# Reshaping a nanobody against ribosome-binding factor A

The target, ribosome-binding factor A from Sulfurimonas sp.: MTEAQIKLKRTESVLLELVPKALGQMNDKRLHELDILEVKCSRGKSDAKVYINPHQLKEQEKRDYLKLLRKARPIVETFCLKDQGWYRCPTFTFEFDEQLEKSKNIDDLFSKIAKRNKDEEEA

The starting nanobody: DVQLQESGGGLVQAGGSLRLSCAASGSIDKFLAVGWWRQAPGKEREFVARIDVLEIIELADSVKGRFTISIDSAENTLALQMNRLKPEDTAVYYCFADEMTRYWGQGTQVTVSS

Structure prediction before any mutation:
């Protein structure tokens, strides 16, 4: 692992802590419930992808959350800059984790076959 | 800092209409939500209307069907159209804008005479 890769992983770890913190402080309760799973920075740290747990959200709900997050993005970036004292912050892109969604859909199908007794939560 | 300024208040007879405006010092489109509260003399501030970035509108039950909230992005203003006004609508109307905190305007007086 190169020195640049170590610094990149460290930045990703810091952002994984800070992004949920910033969202949780906003005056919008919808942002408080988002489960941030991972942050992946580009090699030059110009961009960062923020992966979110889909929680069985419908497609329209995901689009609504992404629109809300697009508006919140500059606030999150400013929060991270101030907290770390960085010269600049990566530009965030938010997306839902498709692999987790595929796994949850399969679980839901089995739950329907097995009598639909409860909602199942995915972590 | 965000500064909000209401305008359009005044005296109107019952059954009449008023249009309130709220101007922000920055772009009004940057907030997560904007809206209106009101406070009548001797009462606590009460919610009136809210519109968010998803264009979801919430109105207090007491004003549904009479009040309409909107954003004019070209004029950078939030508006409250108040129709079929009643004496009980008499209050100071405050605009608000939500970000990390909630920002408030100074308020504008609306007086509805019988």
């Amino acid at each position: 692992m190169t020195e640049a890769q170590i610094k990149l992983k460290r930045t990703e770890s810091v952002l994984l802590e800070l992004v949920p913190k910033a969202l949780g402080q906003m005056n919008d309760k919808r942002l408080h419930e988002l489960d941030i799973l991972e942050v992946k920075c580009s090699r030059g740290k110009s961009d960062a992808k923020v992966y979110i747990n889909p929680h069985q959200l419908k497609e329209q709900e995901k689009r609504d959350y992404l629109k809300l997050l697009r508006k919140a993005r500059p606030i999150v970036e400013t929060f991270c800059l101030k907290d770390q004292g960085w010269y600049r912050c990566p530009t965030f892109t938010f997306e839902f984790d498709e692999q987790l969604e595929k796994s949850k859909n399969i679980d839901d199908l089995f739950s329907k076959i097995a009598k639909r007794n409860k909602d199942e939560e995915e972590a | 800092d965000v500064q909000l300024q209401e305008s359009g208040g005044g005296l109107v007879q019952a059954g009449g209409s008023l249009r309130l405006s709220c101007a922000a010092s920055g772009s009004i489109d940057k907030f997560l939500a904007v809206g209106w509260w009101r406070q009548a003399p001797g009462k606590e501030r009460e919610f009136v209307a809210r519109i968010d970035v998803l264009e979801i509108i919430e109105l207090a039950d007491s004003v549904k069907g009479r009040f309409t909230i909107s954003i004019d992005s070209a004029e950078n203003t939030l508006a409250l159209q108040m129709n079929r006004l009643k004496p009980e609508d008499t209050a100071v109307y405050y605009c608000f804008a939500d970000e990390m905190t909630r920002y408030w305007g100074q308020g504008t007086q609306v007086t509805v005479s019988s």

The target's site is largely helical, with a hydrophobic patch (A22, M26, L31, L68, A72, I75, F79), polar Q25 and N27, and charged R30, D64, K67 and K71. Numbering is sequential along each chain, and every replacement is in the nanobody. Nothing here is tested at the bench: structures and binding effects alike are model predictions.

## L32R, I56M, D98S, T101I

In CDR1, L32 rests against the target's M26, K71 and A72. D98 in CDR3 hydrogen-bonds to target N27, while I56 and T101 graze R30 and N27. What happens when all four change?

The mutant ranks far below the starting design, with no reliable placement. Arginine may suit the hydrophobic patch badly, though any replacement could contribute.

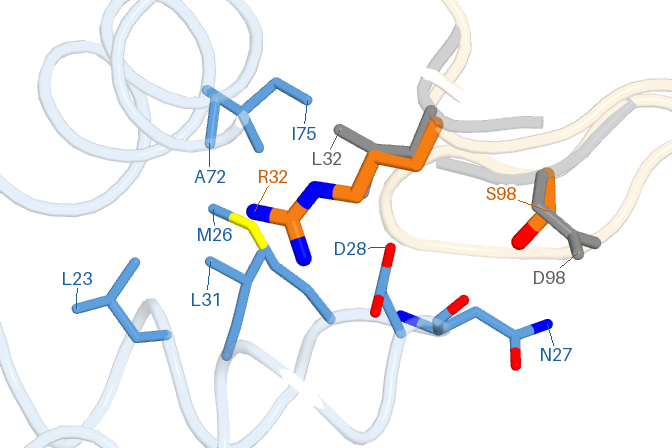
L32R and D98S, overlaid on the earlier pose near target M26, N27 and A72, with old side chains gray, new ones orange and the target blue. In every panel, a dashed line is a polar contact in that particular model; the text follows the consensus of the predictions, so the two can differ.

## D29E, L54K, M100S

D29's backbone hydrogen-bonds to target K71, L54 lies against D64 and K67, and M100 covers A22, Q25, M26, I75 and F79. How do these replacements fare?

They make a far poorer predicted binder, its position uncertain. Losing two hydrophobic side chains is a plausible cause.

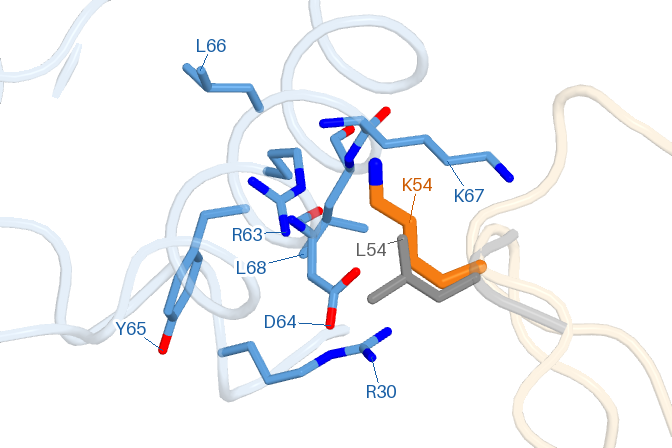
L54K, overlaid on the earlier pose near target D64, K67 and L68.

## V53G, E58T, E99L, M100L

V53 in CDR2 touches target L68 and K71, and E58 has no steady partner. E99 meets I75 and pairs backbones with N27, beside M100 on the patch. Where does this mutant rank?

It ranks higher and becomes the current lead. L99 keeps the backbone bond, which needs no particular side chain, and L100 retains Q25, M26 and I75. G53 only brushes the target, while L54 gains L68 and L32 trades A72 for D28 and L31. Closer seating may help, but no single replacement can be credited.

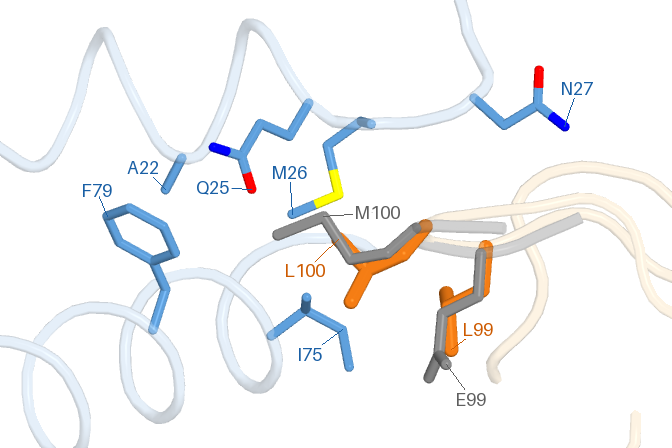
M100L and E99L near target M26, N27 and I75.

## D52G

D52 in CDR2 forms a salt bridge with target R30. What does glycine do here?

The mutant falls far below the current lead and cannot be placed reliably. This lone change suggests that the charge pair anchors the loop.

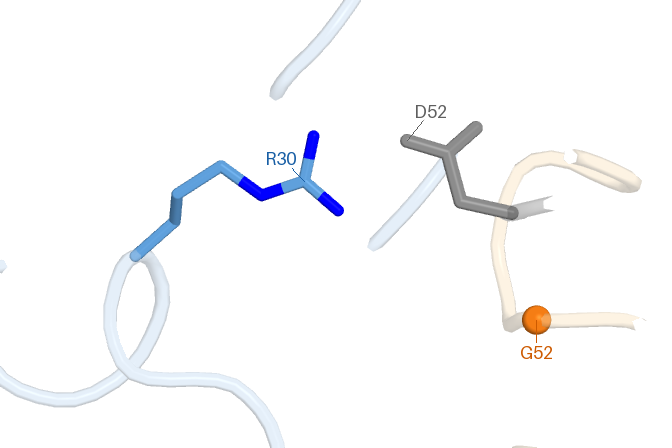
D52G beside target R30.

## E55G, L100I, R102E

E55 and R102 skim target K67 and N27, while L100 sits against Q25, M26 and I75. What follows from replacing them?

Predicted binding is much poorer, with no trustworthy arrangement. Isoleucine branches nearer the backbone and may fit less well, but two charges change too.

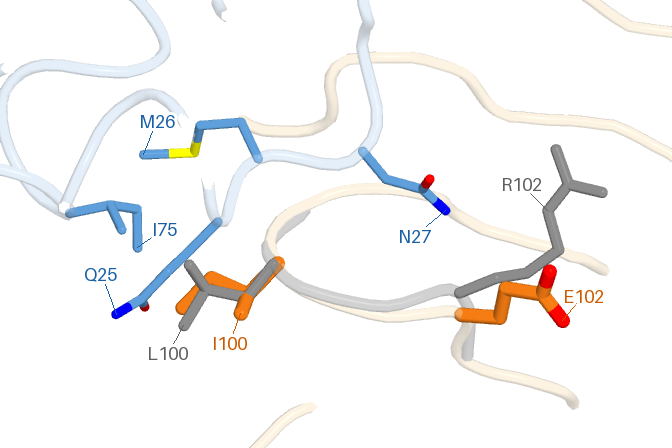
L100I and R102E near target M26, N27 and I75.

## D98E

D98 touches and hydrogen-bonds to target N27. Does a longer acid make a difference?

It ranks lower. E98 still touches N27 but loses the hydrogen bond, probably because the extra carbon misplaces the carboxylate.

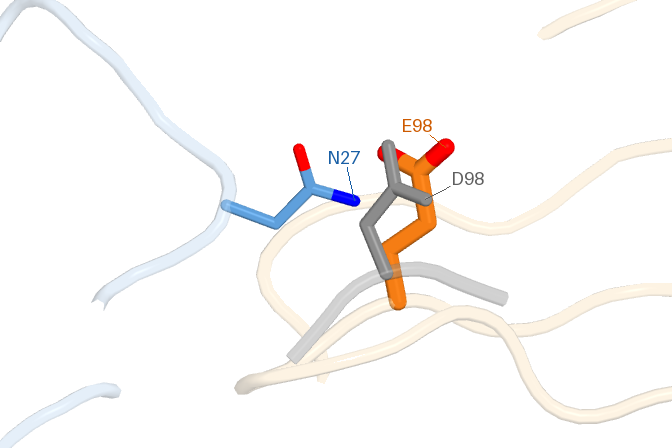
D98E beside target N27.

## D29Q, E55Q, L100Y

D29's backbone bonds to target K71, E55 grazes K67, and L100 meets the patch at M26 and I75. How do two amides and a ring compare?

This is a much poorer predicted binder, without a dependable pose. Tyrosine may be too bulky, or the lost acids may matter near the target's lysines.

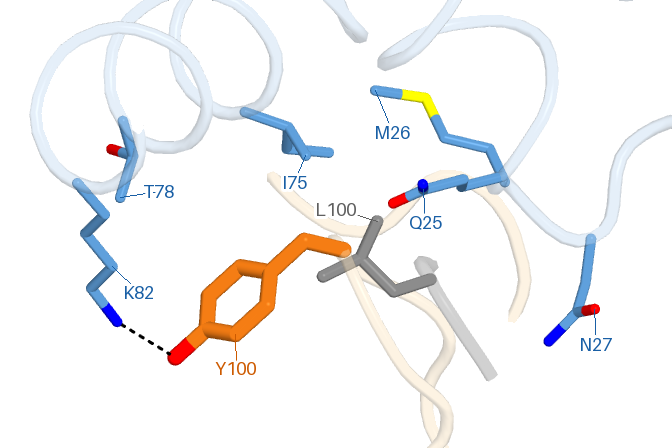
L100Y near target Q25, M26 and I75.

## R50N, I56R, L99G

In the current lead, R50 and I56 have no steady partners, while L99 touches target I75 and pairs backbones with N27. What comes of this combination?

The mutant ranks higher and takes over as the current lead. R56 forms a salt bridge with target D64, despite lying near positive R30, and E55 forms one with K67. L32 gains A72 and I75 but leaves D28. N50 has no steady contact, G99 loses the backbone bond, and L100 loses Q25. The new charge pairs plausibly outweigh the losses, though no replacement is isolated.

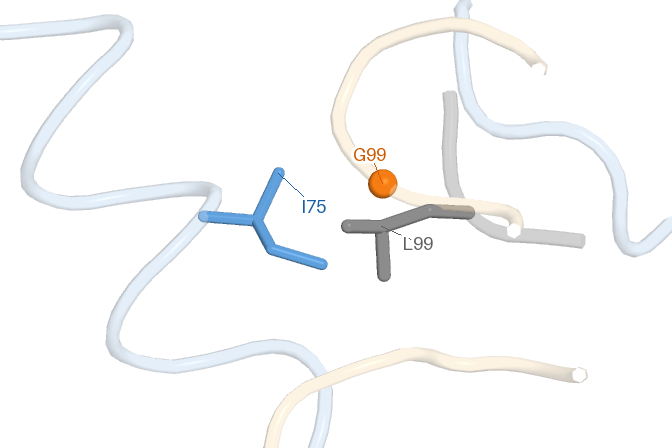
L99G beside target I75.

## T101P

T101 in CDR3 makes no lasting target contact. Does proline change anything?

It gives a better predicted binder, now the current lead. P101 has no steady partner either, but neighboring L100 gains target A22 and Q25. Proline's restricted backbone may hold that leucine against the patch.

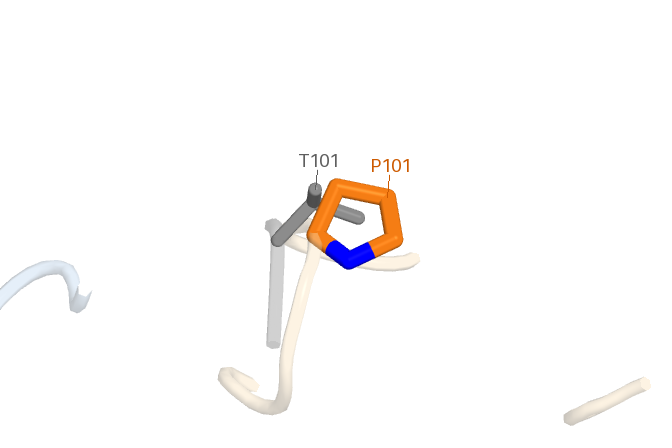
T101P, with no target residue close enough to draw.

## K30E, L54I, E55D, D98K

The nanobody's K30 brushes target K71, P74 and I75. L54 contacts D64, K67 and L68, E55 bridges to K67, and D98 touches N27. How does this set do?

It ranks far lower, and its placement is unresolved. Two charge reversals accompany two subtler changes in shape, so the cause stays open.

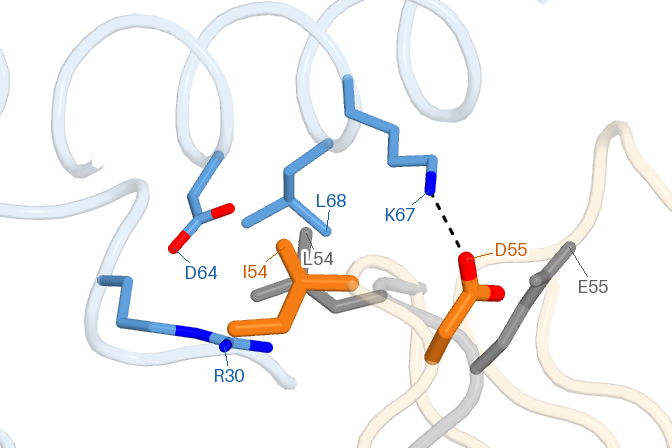
L54I and E55D near target D64, K67 and L68.

## K30N, G53T, E55D

K30 and G53 touch the target lightly around K71, while E55 pairs with K67. What do these replacements bring?

The result is a far poorer predicted binder. N30 remains peripheral and T53 meets L68 and K71, but L54 loses L68 and D55 loses the salt bridge. Aspartate may be too short, and threonine may displace the neighboring leucine.

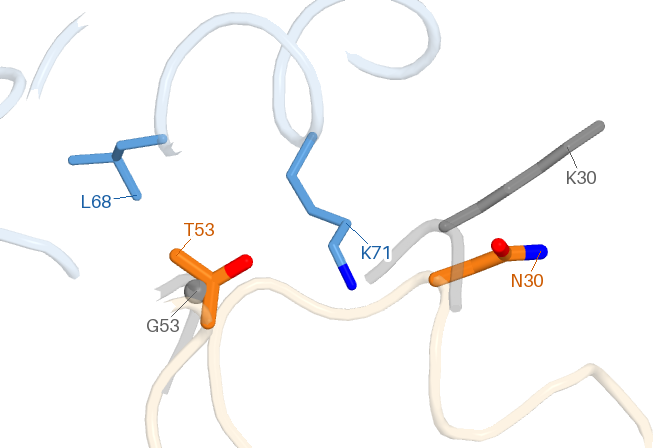
G53T and K30N near target L68 and K71.

## L32S, L54Y, G99M

L32 now contacts target M26, L31 and A72, L54 lies along the helix at L68, and G99 skims I75. What is the effect of resizing all three?

The mutant drops far down the ranking, with no convincing pose. Serine probably leaves the patch underfilled, and tyrosine may crowd the helix.

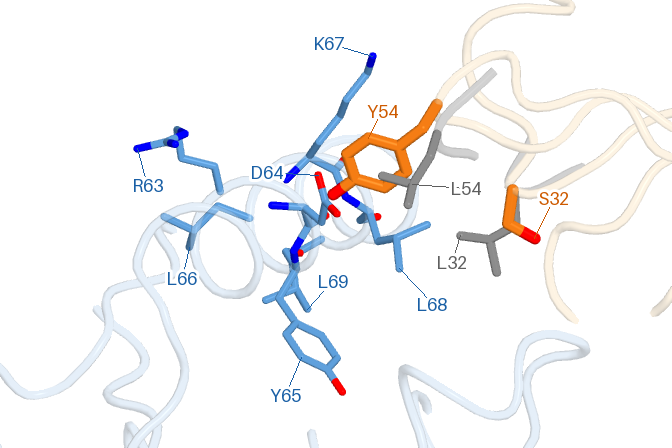
L54Y and L32S, overlaid on the earlier pose, with target D64, K67 and L68.

## D52F, G53S, E55A, R102P

D52 and E55 bridge to target R30 and K67, while G53 and R102 make glancing contacts. How does this mutant compare?

It ranks much lower and finds no reliable position. Removing both acids rules out their salt bridges, a likely explanation.

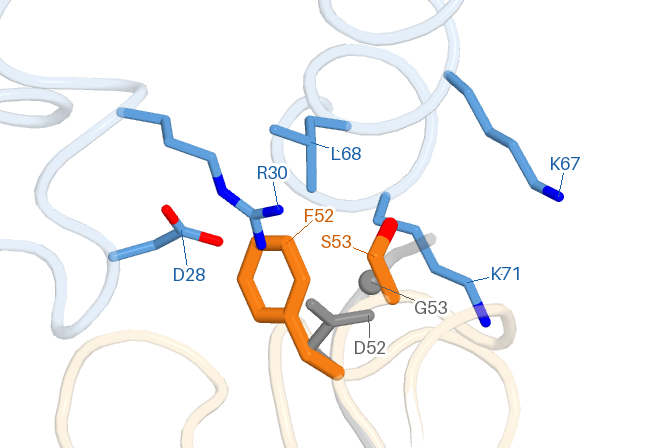
D52F and G53S, overlaid on the earlier pose near target R30, L68 and K71.

## L32F, D52G, L54F, R102Y

L32 and L54 meet the target around M26 and L68, D52 pairs with R30, and R102 brushes N27. What do three rings and a glycine yield?

They yield a far poorer predicted binder that cannot be confidently placed. D52G alone does this in an earlier lead, so little can be inferred about the rings.

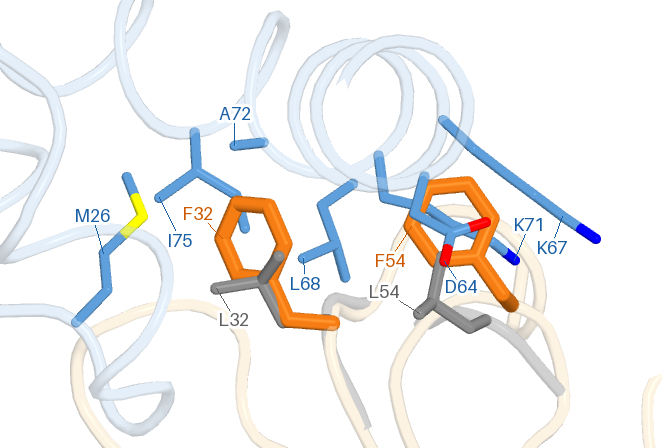
L32F and L54F, overlaid on the earlier pose near target M26, L68 and A72.

## F31V, D52E, E55K

F31 grazes target K71, while D52 and E55 pair with R30 and K67. Where do these changes leave the design?

It lands far below the current lead, its pose uncertain. K55 would face a like charge, and E52 may misalign with R30.

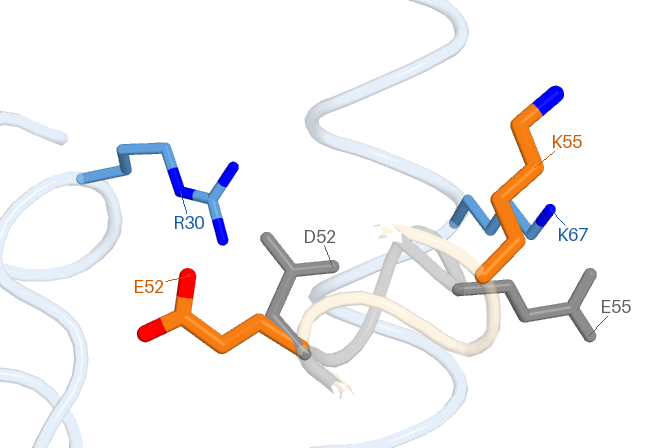
D52E and E55K, overlaid on the earlier pose near target R30 and K67.

## D52E, E55Y, R102V

D52 and E55 hold target R30 and K67, with R102 just reaching N27. What happens with this trio?

The mutant ranks far lower and adopts a different pose. E52 bridges to K71, Y55 rests on P74, and V102 has no steady partner. These contacts apparently cannot make up for the original charge pairs.

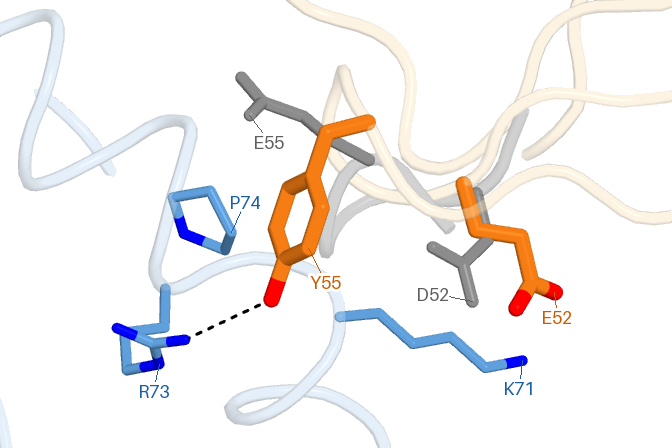
E55Y and D52E near target K71, R73 and P74, with the old binder overlaid on the new pose.

## L32R

L32 nestles against target M26, L31 and A72. How does arginine fare by itself?

Predicted binding is far poorer, with no credible placement. Burying a charge among hydrophobic residues is probably costly, and could account for the first mutant's result too.

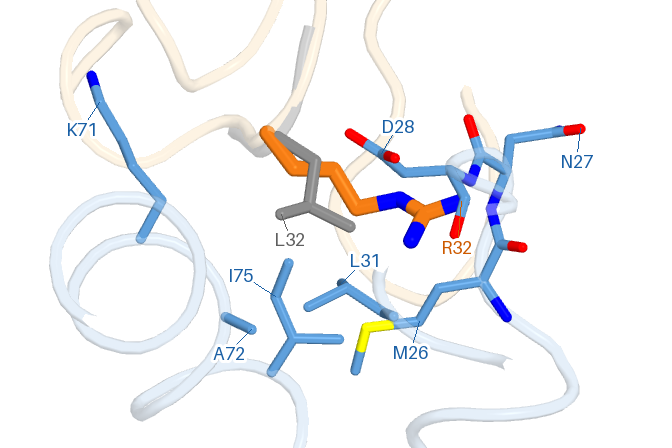
L32R, overlaid on the earlier pose near target M26, L31 and A72.

## D52N

D52 pairs with target R30. What does a neutral side chain of similar shape do?

It ranks far lower, again without a reliable pose. Since asparagine preserves size, the charge itself appears to matter.

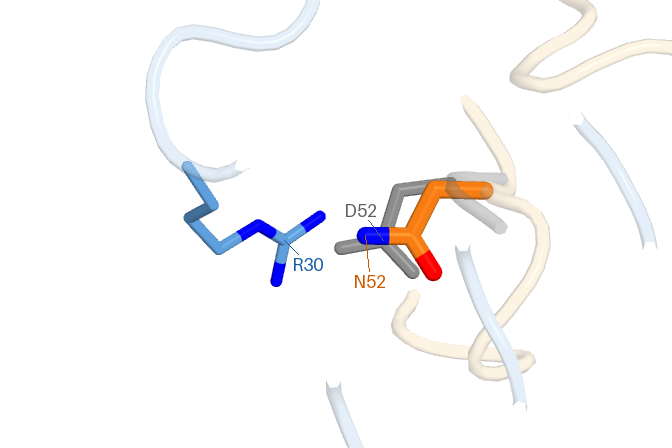
D52N, overlaid on the earlier pose beside target R30.

## What the predictions favor

The best design carries R50N, V53G, I56R, E58T, E99G, M100L and T101P. It ranks far above the start, with a moderately confident predicted interface.

Its sequence: DVQLQESGGGLVQAGGSLRLSCAASGSIDKFLAVGWWRQAPGKEREFVANIDGLERITLADSVKGRFTISIDSAENTLALQMNRLKPEDTAVYYCFADGLPRYWGQGTQVTVSS

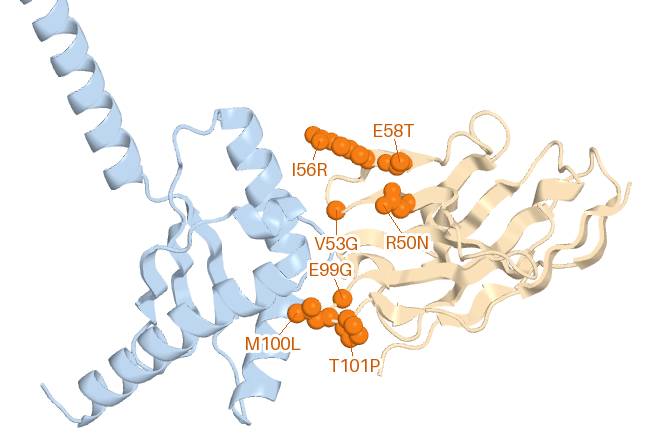
The final complex, with the target pale blue, the nanobody pale orange and changed side chains as orange spheres.

The predictions favor hydrophobic contacts flanked by matched charges. The clearest preferences are aspartate at nanobody position 52, facing target R30, and leucine at 32, against M26, L31 and A72. Proline at 101 seems to support L100 on A22, Q25, M26, I75 and F79. Aspartate beats glutamate at 98, beside N27, although the final design lacks that hydrogen bond.

Evidence from combined replacements also favors leucine at 54 and 100, glycine at 53, glutamate at 55 for target K67, and arginine at 56 for D64. D29 meets K71 through its backbone.

The modelled results argue against neutralizing D52 or putting a charge at 32 and, less certainly, against lengthening D52, shortening or reversing E55, or swapping the contacting leucines for polar or aromatic residues.